# Nanobody substitutions against adenosylcobinamide kinase

The target is a Bacillaceae adenosylcobinamide kinase, or possibly one domain of it. The site spans a helical face, neighboring strands and a loop. All structures and binding effects here are computed estimates, untested by experiment.

Target sequence: MHFILGGAFNGKHEWVKKEYDHLTWYSAYKKDSLPEKLPGDKVIAIEGIERWIREYILENEQIDAVCERFQKRIDTWMEWEQETNGTVVVIGTEVGKGIVPMNEQDRSFRDACGYIYQYLTEKAAIVDQIWYGIPQRLKEELT

Starting nanobody (VHH): EVQLVESGGGVVQPGGSLRLSCVASRITYKLIFTAWYRQTPGNQRDWLATILSDSLISYADSVKGRFTVSRDNAKNTVYLQMNSLRPEDTALYYCRDLISGYWGQGTLVTVSS

This is the structural model for those sequences.
Amino acid sequence: MHFILGGAFNGKHEWVKKEYDHLTWYSAYKKDSLPEKLPGDKVIAIEGIERWIREYILENEQIDAVCERFQKRIDTWMEWEQETNGTVVVIGTEVGKGIVPMNEQDRSFRDACGYIYQYLTEKAAIVDQIWYGIPQRLKEELT
Amino acid sequence: EVQLVESGGGVVQPGGSLRLSCVASRITYKLIFTAWYRQTPGNQRDWLATILSDSLISYADSVKGRFTVSRDNAKNTVYLQMNSLRPEDTALYYCRDLISGYWGQGTLVTVSS
């Protein structure tokens, strides 16, 4: 699993597109459902995970329940990798806007993203941070 | 509203040490992913280090072996221990929350005789 994090418009999508040949994309920005059964392709890109997290938070699910839902889904994607020798690329975006005051729901959304992104960094073999189009390798496990 | 607050900056001689702290203005705003940057006048902010967990910490080559990041979860505080300071380490030092993208106000470090 390869986890990519960084701000909006930091070039995450284009960087992943250049890094891998023949990607199958799932995007919350295109109103795709959070993928469960992955196709038999070699590389699956899952982008906008923060948008699906926001959807569950807006439905008033408890943070713990939202985190558990995503952790189970991430485990399913890792099982798919083992079964198929494919690669899942997960892309998460920074969710704040600087100095604007946060309400309780925005804080719950931020906290849920934090915990889910932390789980992704623990499970992913590779983690990159994108900063103004420049990748910073934060984690690389030997396989 | 949430603000990140850096502290521990000051004036130090070459070869000296400082410890910077980063806290959130609200105790309920947990610091999960935190990075340290520094900036000199007229330049972009330079990445120094990122802490993702107690076991996942990355450093820029320019500070490896001299700077150490740590976190105290009970105090919701991230530290930057800076050892063997050099005049070129003189800068405004920032922490950043990588979940929200929030910046602190910065703390000034001056390394001078």
């Amino acid at each position: 699993m390869h986890f990519i994090l960084g701000g909006a418009f930091n070039g995450k999508h284009e960087w992943v597109k250049k890094e891998y040949d023949h990607l199958t994309w799932y995007s919350a920005y295109k109103k795709d459902s959070l993928p469960e059964k992955l196709p038999g392709d070699k590389v699956i890109a899952i982008e906008g995970i923060e948008r699906w997290i926001r959807e569950y938070i807006l439905e008033n699910e408890q943070i713990d329940a939202v985190c558990e839902r995503f952790q189970k889904r991430i485990d399913t994607w890792m099982e798919w990798e083992q079964e198929t020798n494919g690669t899942v690329v997960v892309i998460g975006t920074e969710v704040g806007k600087g100095i604007v005051p946060m309400n309780e729901q925005d804080r719950s959304f931020r906290d849920a993203c934090g915990y889910i992104y932390q789980y992704l960094t623990e499970k992913a073999a590779i983690v990159d941070q994108i900063w103004y189009g420049i990748p910073q390798r934060l984690k690389e496990e030997l396989t | 509203e949430v603000q990140l607050v850096e502290s521990g900056g000051g004036v130090v001689q070459p070869g000296g040490s400082l410890r910077l702290s980063c806290v959130a203005s609200r105790i309920t705003y947990k610091l999960i992913f935190t990075a340290w940057y520094r900036q000199t006048p007229g330049n972009q902010r330079d990445w120094l280090a990122t802490i993702l967990s107690d076991s996942l910490i990355s450093y820029a080559d320019s500070v490896k072996g001299r700077f150490t990041v740590s976190r105290d979860n009970a105090k919701n505080t991230v530290y930057l221990q800076m050892n063997s300071l050099r005049p070129e380490d003189t800068a405004l030092y920032y922490c950043r929350d990588l979940i929200s993208g929030y910046w602190g106000q910065g703390t000034l470090v001056t390394v001078s005789s």

Numbering is sequential along each chain, without an antibody scheme. Substitutions are always in the binder, and each variant is compared with its parent sequence, the best design so far.

## F33L

Binder Phe33, in CDR1, rests against target Leu5, Tyr117, Gln118 and Thr121. Versus the starting sequence, F33L is predicted to bind better and is carried forward.

Leucine keeps Tyr117 and Gln118, while binder Lys30 gains a hydrogen bond to target Tyr115. A smaller hydrophobic side chain may let CDR1 settle against the helix.

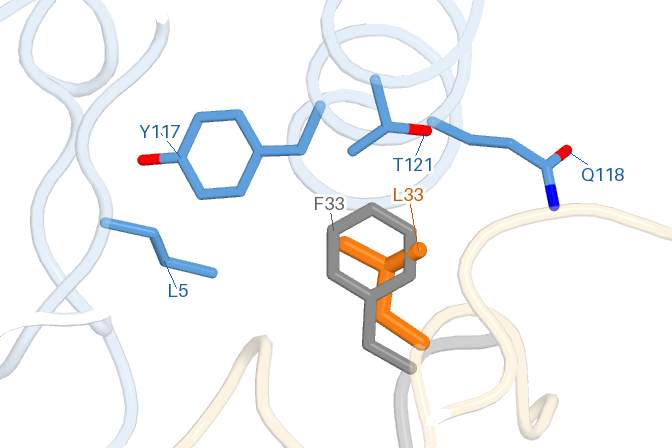
F33L near target Leu5, Tyr117, Gln118 and Thr121, with the old side chain gray, the new one orange and target residues blue. Dashes in these pictures mark polar contacts in a single prediction; some don't hold up in repeat predictions, and the text doesn't count them.

## I32Y

Binder Ile32, in CDR1, touches target Gly114, Tyr115 and Gln118. The I32Y variant's modeled binding outperforms the parent sequence, and it becomes the new parent.

Tyrosine reaches target Arg110 and Asp111, hydrogen-bonding to Asp111 and, through its backbone, to Gln118. Its ring probably suits the flat surface at Gly114 while placing a hydroxyl near the carboxylate.

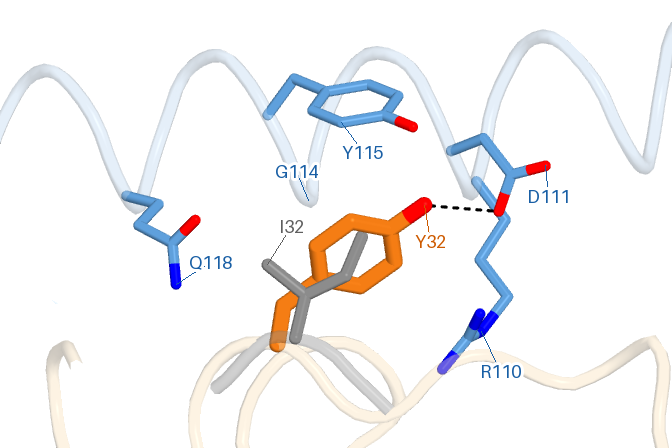
I32Y with target Arg110, Asp111, Gly114, Tyr115 and Gln118.

## S53Y

Binder Ser53, in CDR2, only grazes target Gln118 and Glu122. With S53Y, the predicted interaction is severely undermined, so serine stays.

Tyr53 forms a backbone hydrogen bond to target Gln118, but binder Tyr32 and Leu33 lose contacts there, and binder Asp54 approaches the like-charged target Glu122. The substitution seems to disturb its neighbors.

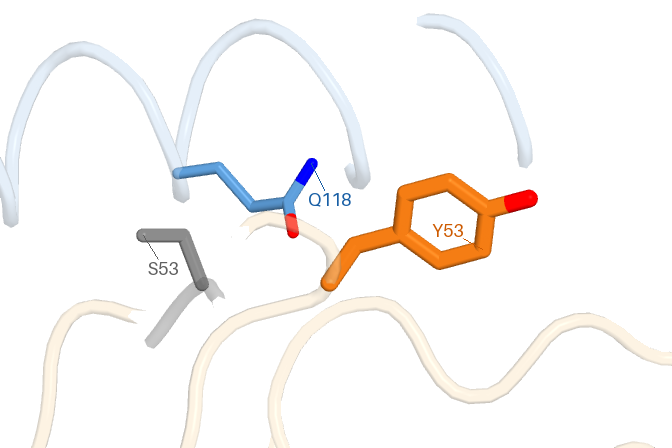
S53Y near target Gln118, with the old binder laid onto the new pose.

## G101Y

Binder Gly101, in CDR3, lightly brushes target Glu94. G101Y is expected to bind far worse than the parent sequence and is dropped.

Tyrosine hydrogen-bonds to target Glu94 and touches Lys97, yet binder Tyr37 loses its hydrogen bond to target Gln129. The loop may need glycine's small size or flexibility.

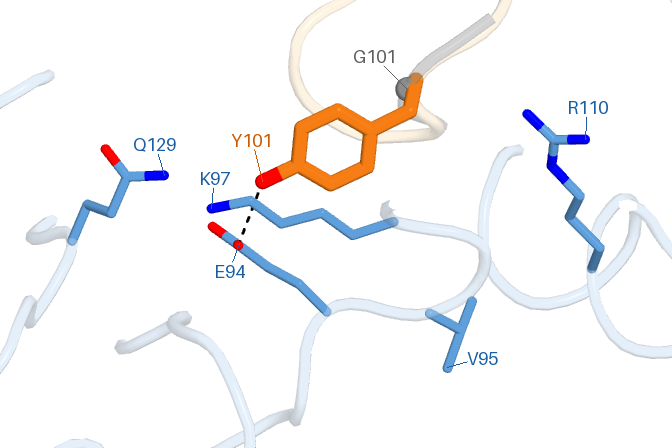
G101Y with target Glu94, Val95, Lys97, Arg110 and Gln129, the old binder laid onto the new pose.

## S53P

Proline replaces binder Ser53 at its marginal contact with target Gln118 and Glu122. The variant's computed binding falls far below the parent's, and it is set aside.

Pro53 meets target Glu122, but binder Leu52 loses its backbone hydrogen bond to target Gln118. Proline's rigidity may distort CDR2.

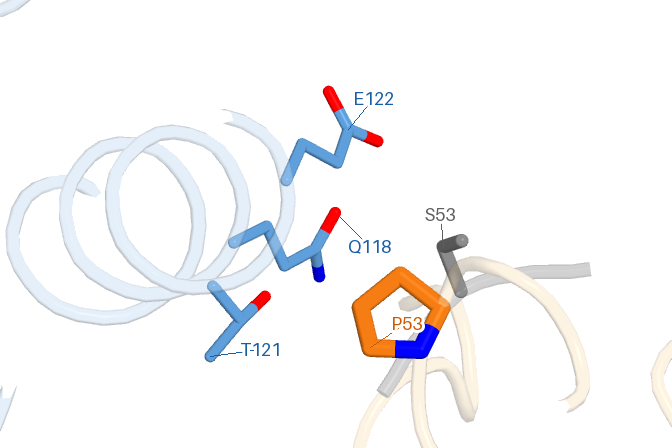
S53P beside target Gln118, Thr121 and Glu122.

## L52R

Binder Leu52, in CDR2, lies against target Thr121 and Leu138, its backbone bonded to Gln118. L52R greatly weakens the predicted interaction and is not kept.

No reliable pose emerges, so the new contacts are unknown. A charged side chain plausibly suits this largely nonpolar patch poorly.

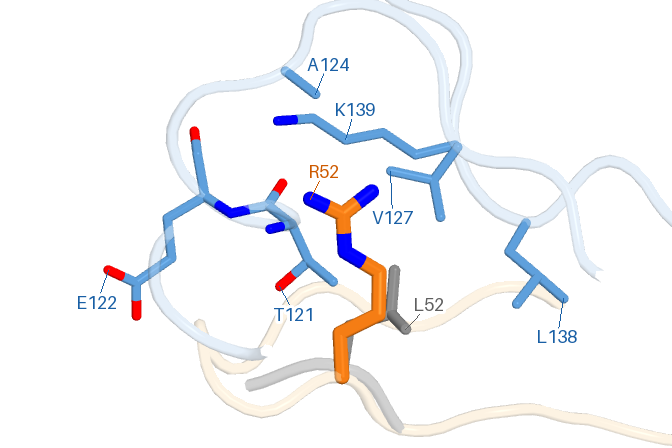
L52R near target Thr121, Glu122, Leu138 and Lys139, with the variant laid onto the earlier design's pose.

## L52S and L56R

In CDR2, binder Leu52 covers target Thr121 and Leu138, while binder Leu56 touches target Glu122 and Lys139. The pair is predicted to bind far worse than the parent sequence, so both leucines stay.

Arg56 forms a salt bridge with target Glu122, but Ser52 touches only Gln118. Lost hydrophobic coverage would fit both this result and L52R, although neither substitution is isolated here.

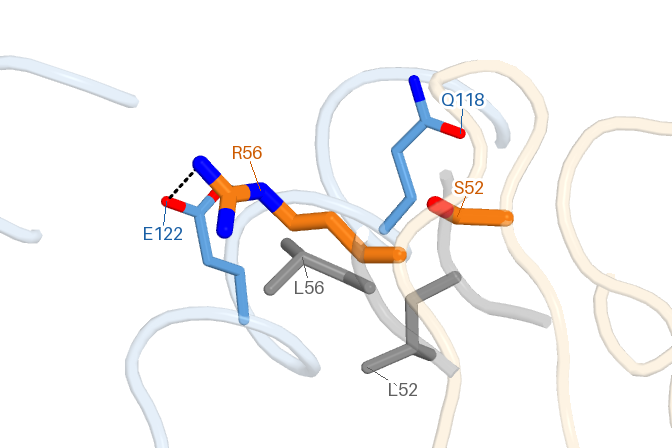
L52S and L56R with target Gln118 and Glu122, the old binder laid onto the new pose.

## R26M and S100N

Binder Arg26, in CDR1, has no stable target contact; binder Ser100, in CDR3, hydrogen-bonds backbone to backbone with target Gly96. The variant's modeled binding underperforms the parent sequence, and neither change is kept.

Met26 remains unengaged. Asn100 keeps the backbone bond and touches target Arg110, which loses its hydrogen bond to binder Tyr29. Crowding around Arg110 is possible, but the two effects cannot be separated.

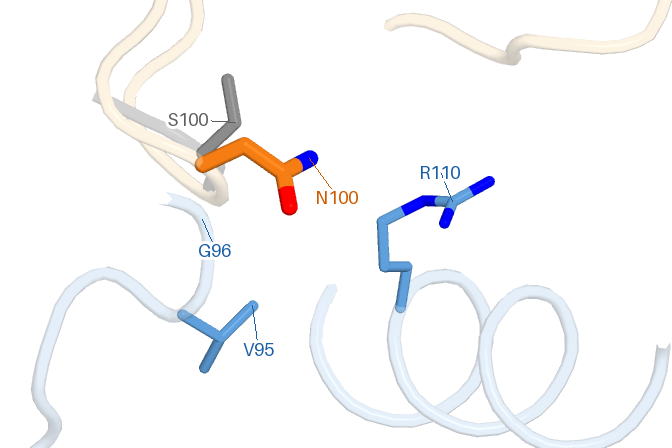
S100N with target Val95, Gly96 and Arg110.

## S53K

Lysine replaces binder Ser53, on the fringe of target Gln118 and Glu122. The computed interaction is sharply undermined, and the parent stands.

Lys53 only skims target Gln118 and makes no salt bridge with Glu122. Binder Tyr29 and Lys30 lose their hydrogen bonds to target Arg110. Three dissimilar replacements suggest that serine supports the local loop geometry.

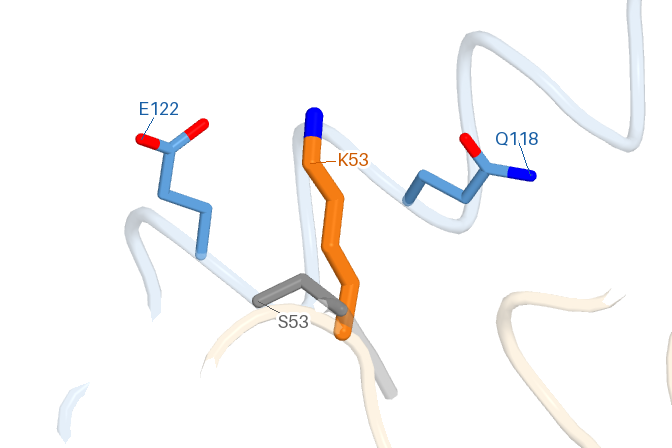
S53K near target Gln118 and Glu122.

## Y102F

Binder Tyr102, in CDR3, touches target Gly96 and hydrogen-bonds to its backbone. Y102F is predicted to bind about as well as the parent sequence and is not adopted.

Phenylalanine keeps the contact without the hydrogen bond, suggesting that the hydroxyl contributes little.

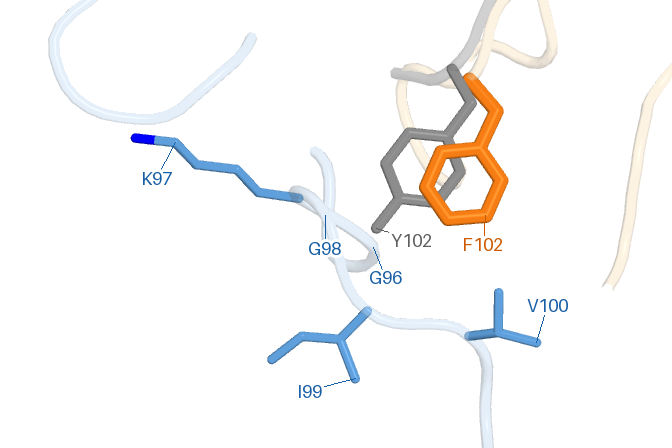
Y102F beside the target segment from Gly96 to Val100.

## T50P and S53D

In CDR2, binder Thr50 touches target Leu138, and binder Ser53 sits at the edge of target Gln118 and Glu122. The variant's expected binding trails the parent's by a wide margin, so it is discarded.

Pro50 still meets target Leu138, but Asp53 has no lasting contact. The pose shifts, and binder Tyr29, Lys30 and Tyr32 lose hydrogen bonds to the helix. Proline strain or loss of the serine could be responsible.

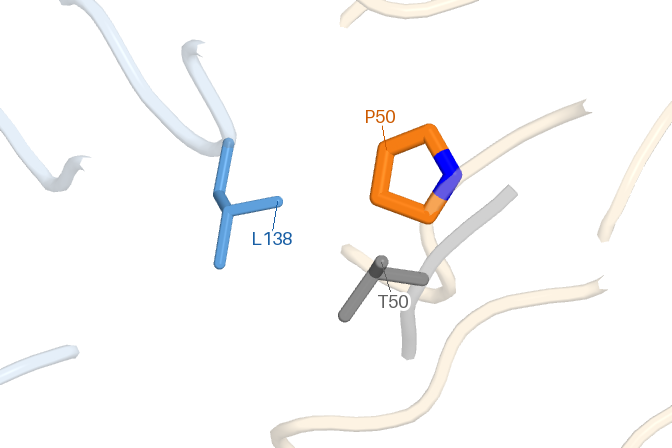
T50P with target Leu138.

## G101R

Arginine replaces binder Gly101, which scarcely meets target Glu94. The modeled interaction is heavily undermined, and glycine stays.

Arg101 makes only glancing contacts, with no salt bridge to target Glu94, and binder Ser100 loses its backbone bond to target Gly96. As with tyrosine, a large side chain appears to unsettle the binder's fit.

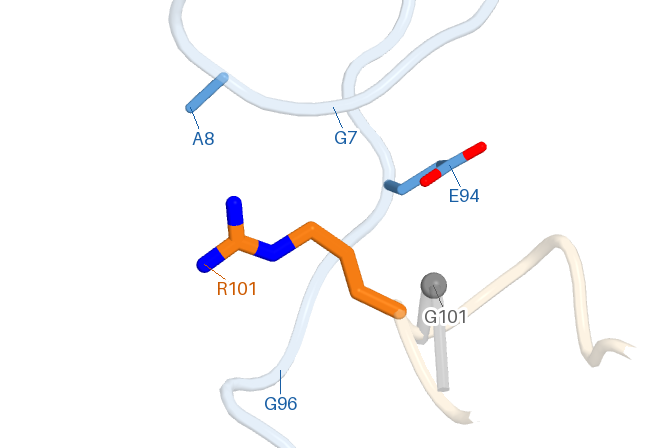
G101R near target Gly7, Ala8, Glu94 and Gly96.

## D97A

Binder Asp97, in CDR3, forms a salt bridge with target Arg110. D97A is predicted to bind far worse than the parent sequence and is dropped.

Alanine makes no steady contact, and binder Tyr29 and Lys30 also lose their hydrogen bonds to target Arg110. The carboxylate probably positions that arginine for CDR1.

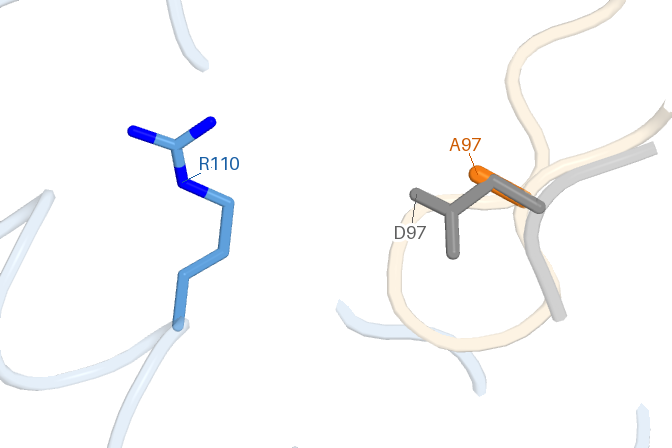
D97A with target Arg110.

## S58W

Binder Ser58, in CDR2, touches target Leu138 and hydrogen-bonds to its backbone. The S58W variant's computed binding greatly underperforms the parent's, so serine is retained.

Tryptophan meets target Thr121 and Lys139 instead, and binder Leu52 also loses target Leu138. The bulky ring likely disrupts a close fit along the strand.

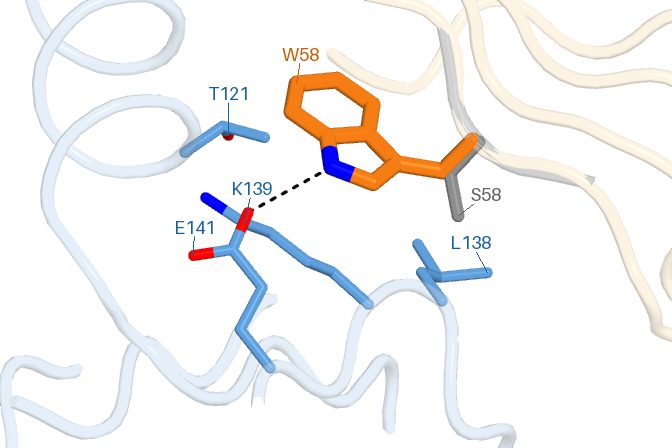
S58W with target Thr121, Leu138, Lys139 and Glu141, the old binder laid onto the new pose.

## R26I

Binder Arg26 has no persistent partner on the target. R26I leaves the predicted interaction essentially undisturbed, and the parent is kept.

Isoleucine just brushes target Val100, consistent with a peripheral position. That tolerance hints that S100N caused the earlier paired loss, though methionine alone is untested.

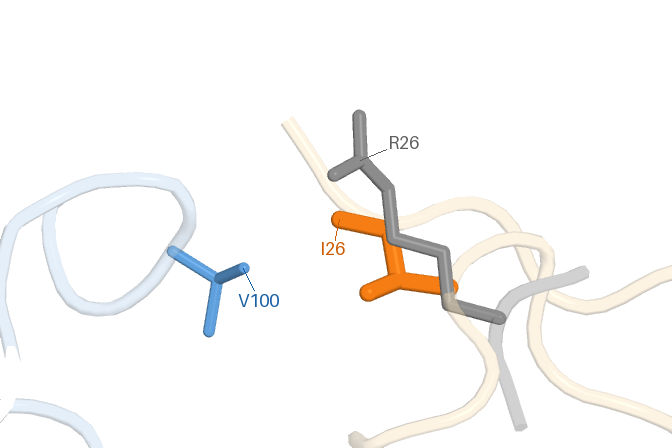
R26I near target Val100.

## T28D and Y102R

Binder Thr28, in CDR1, has no regular target contact, while binder Tyr102 touches and hydrogen-bonds to target Gly96. The pair is predicted to bind better than the parent sequence and is carried forward.

Asp28 forms a salt bridge with target Arg107, whereas Arg102 only grazes Gly96 and Val100. The new charge pair is a plausible cause, but neither substitution is tested alone.

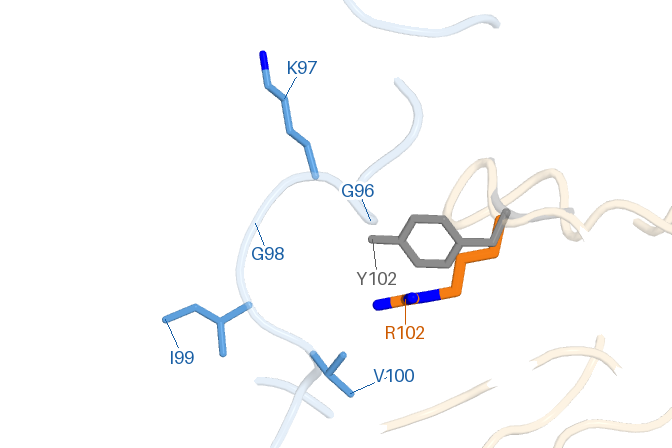
Y102R beside the target segment from Gly96 to Val100.

## The resulting design

The best design combines T28D, I32Y, F33L and Y102R. It has a confidently modeled interface and is predicted to bind far better than the starting nanobody.

Final sequence: EVQLVESGGGVVQPGGSLRLSCVASRIDYKLYLTAWYRQTPGNQRDWLATILSDSLISYADSVKGRFTVSRDNAKNTVYLQMNSLRPEDTALYYCRDLISGRWGQGTLVTVSS

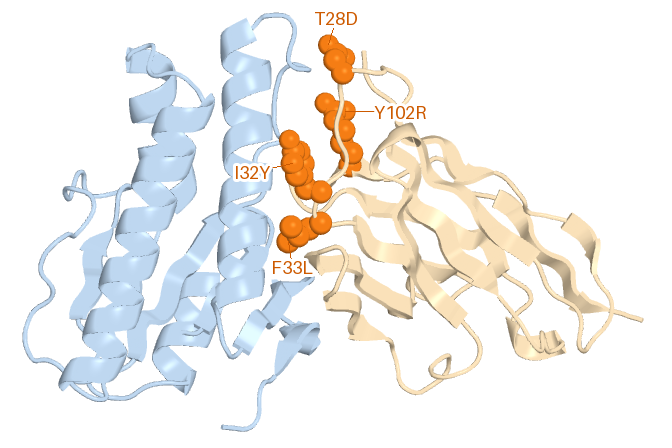
The final complex, with the target pale blue, the binder pale orange and side chains that differ from the start as orange spheres.

## What the target wants from a binder

Along the target helix, the predictions favor binder Asp97 paired with target Arg110, Tyr32 reaching across Gly114 to Asp111, and leucine over phenylalanine at binder position 33. An acid at binder position 28, facing target Arg107, is promising but supported only alongside Y102R.

Around target Thr121 and Leu138, they favor hydrophobic binder Leu52, with small serines at 53 and 58. Binder Ile99 and Ser100 pair with the backbone of target Val95 and Gly96, and glycine is preferred at binder position 101. Binder Arg96 bridges to target Glu94 and Tyr37 hydrogen-bonds to Gln129, though neither is varied here. Binder positions 26 and 102 appear more tolerant.

The models argue against removing the charge at 97, putting polar residues at 52, replacing Ser53, or adding bulk at 58 or 101. A new hydrogen bond or salt bridge does not by itself improve predicted binding when the surrounding fit is disturbed.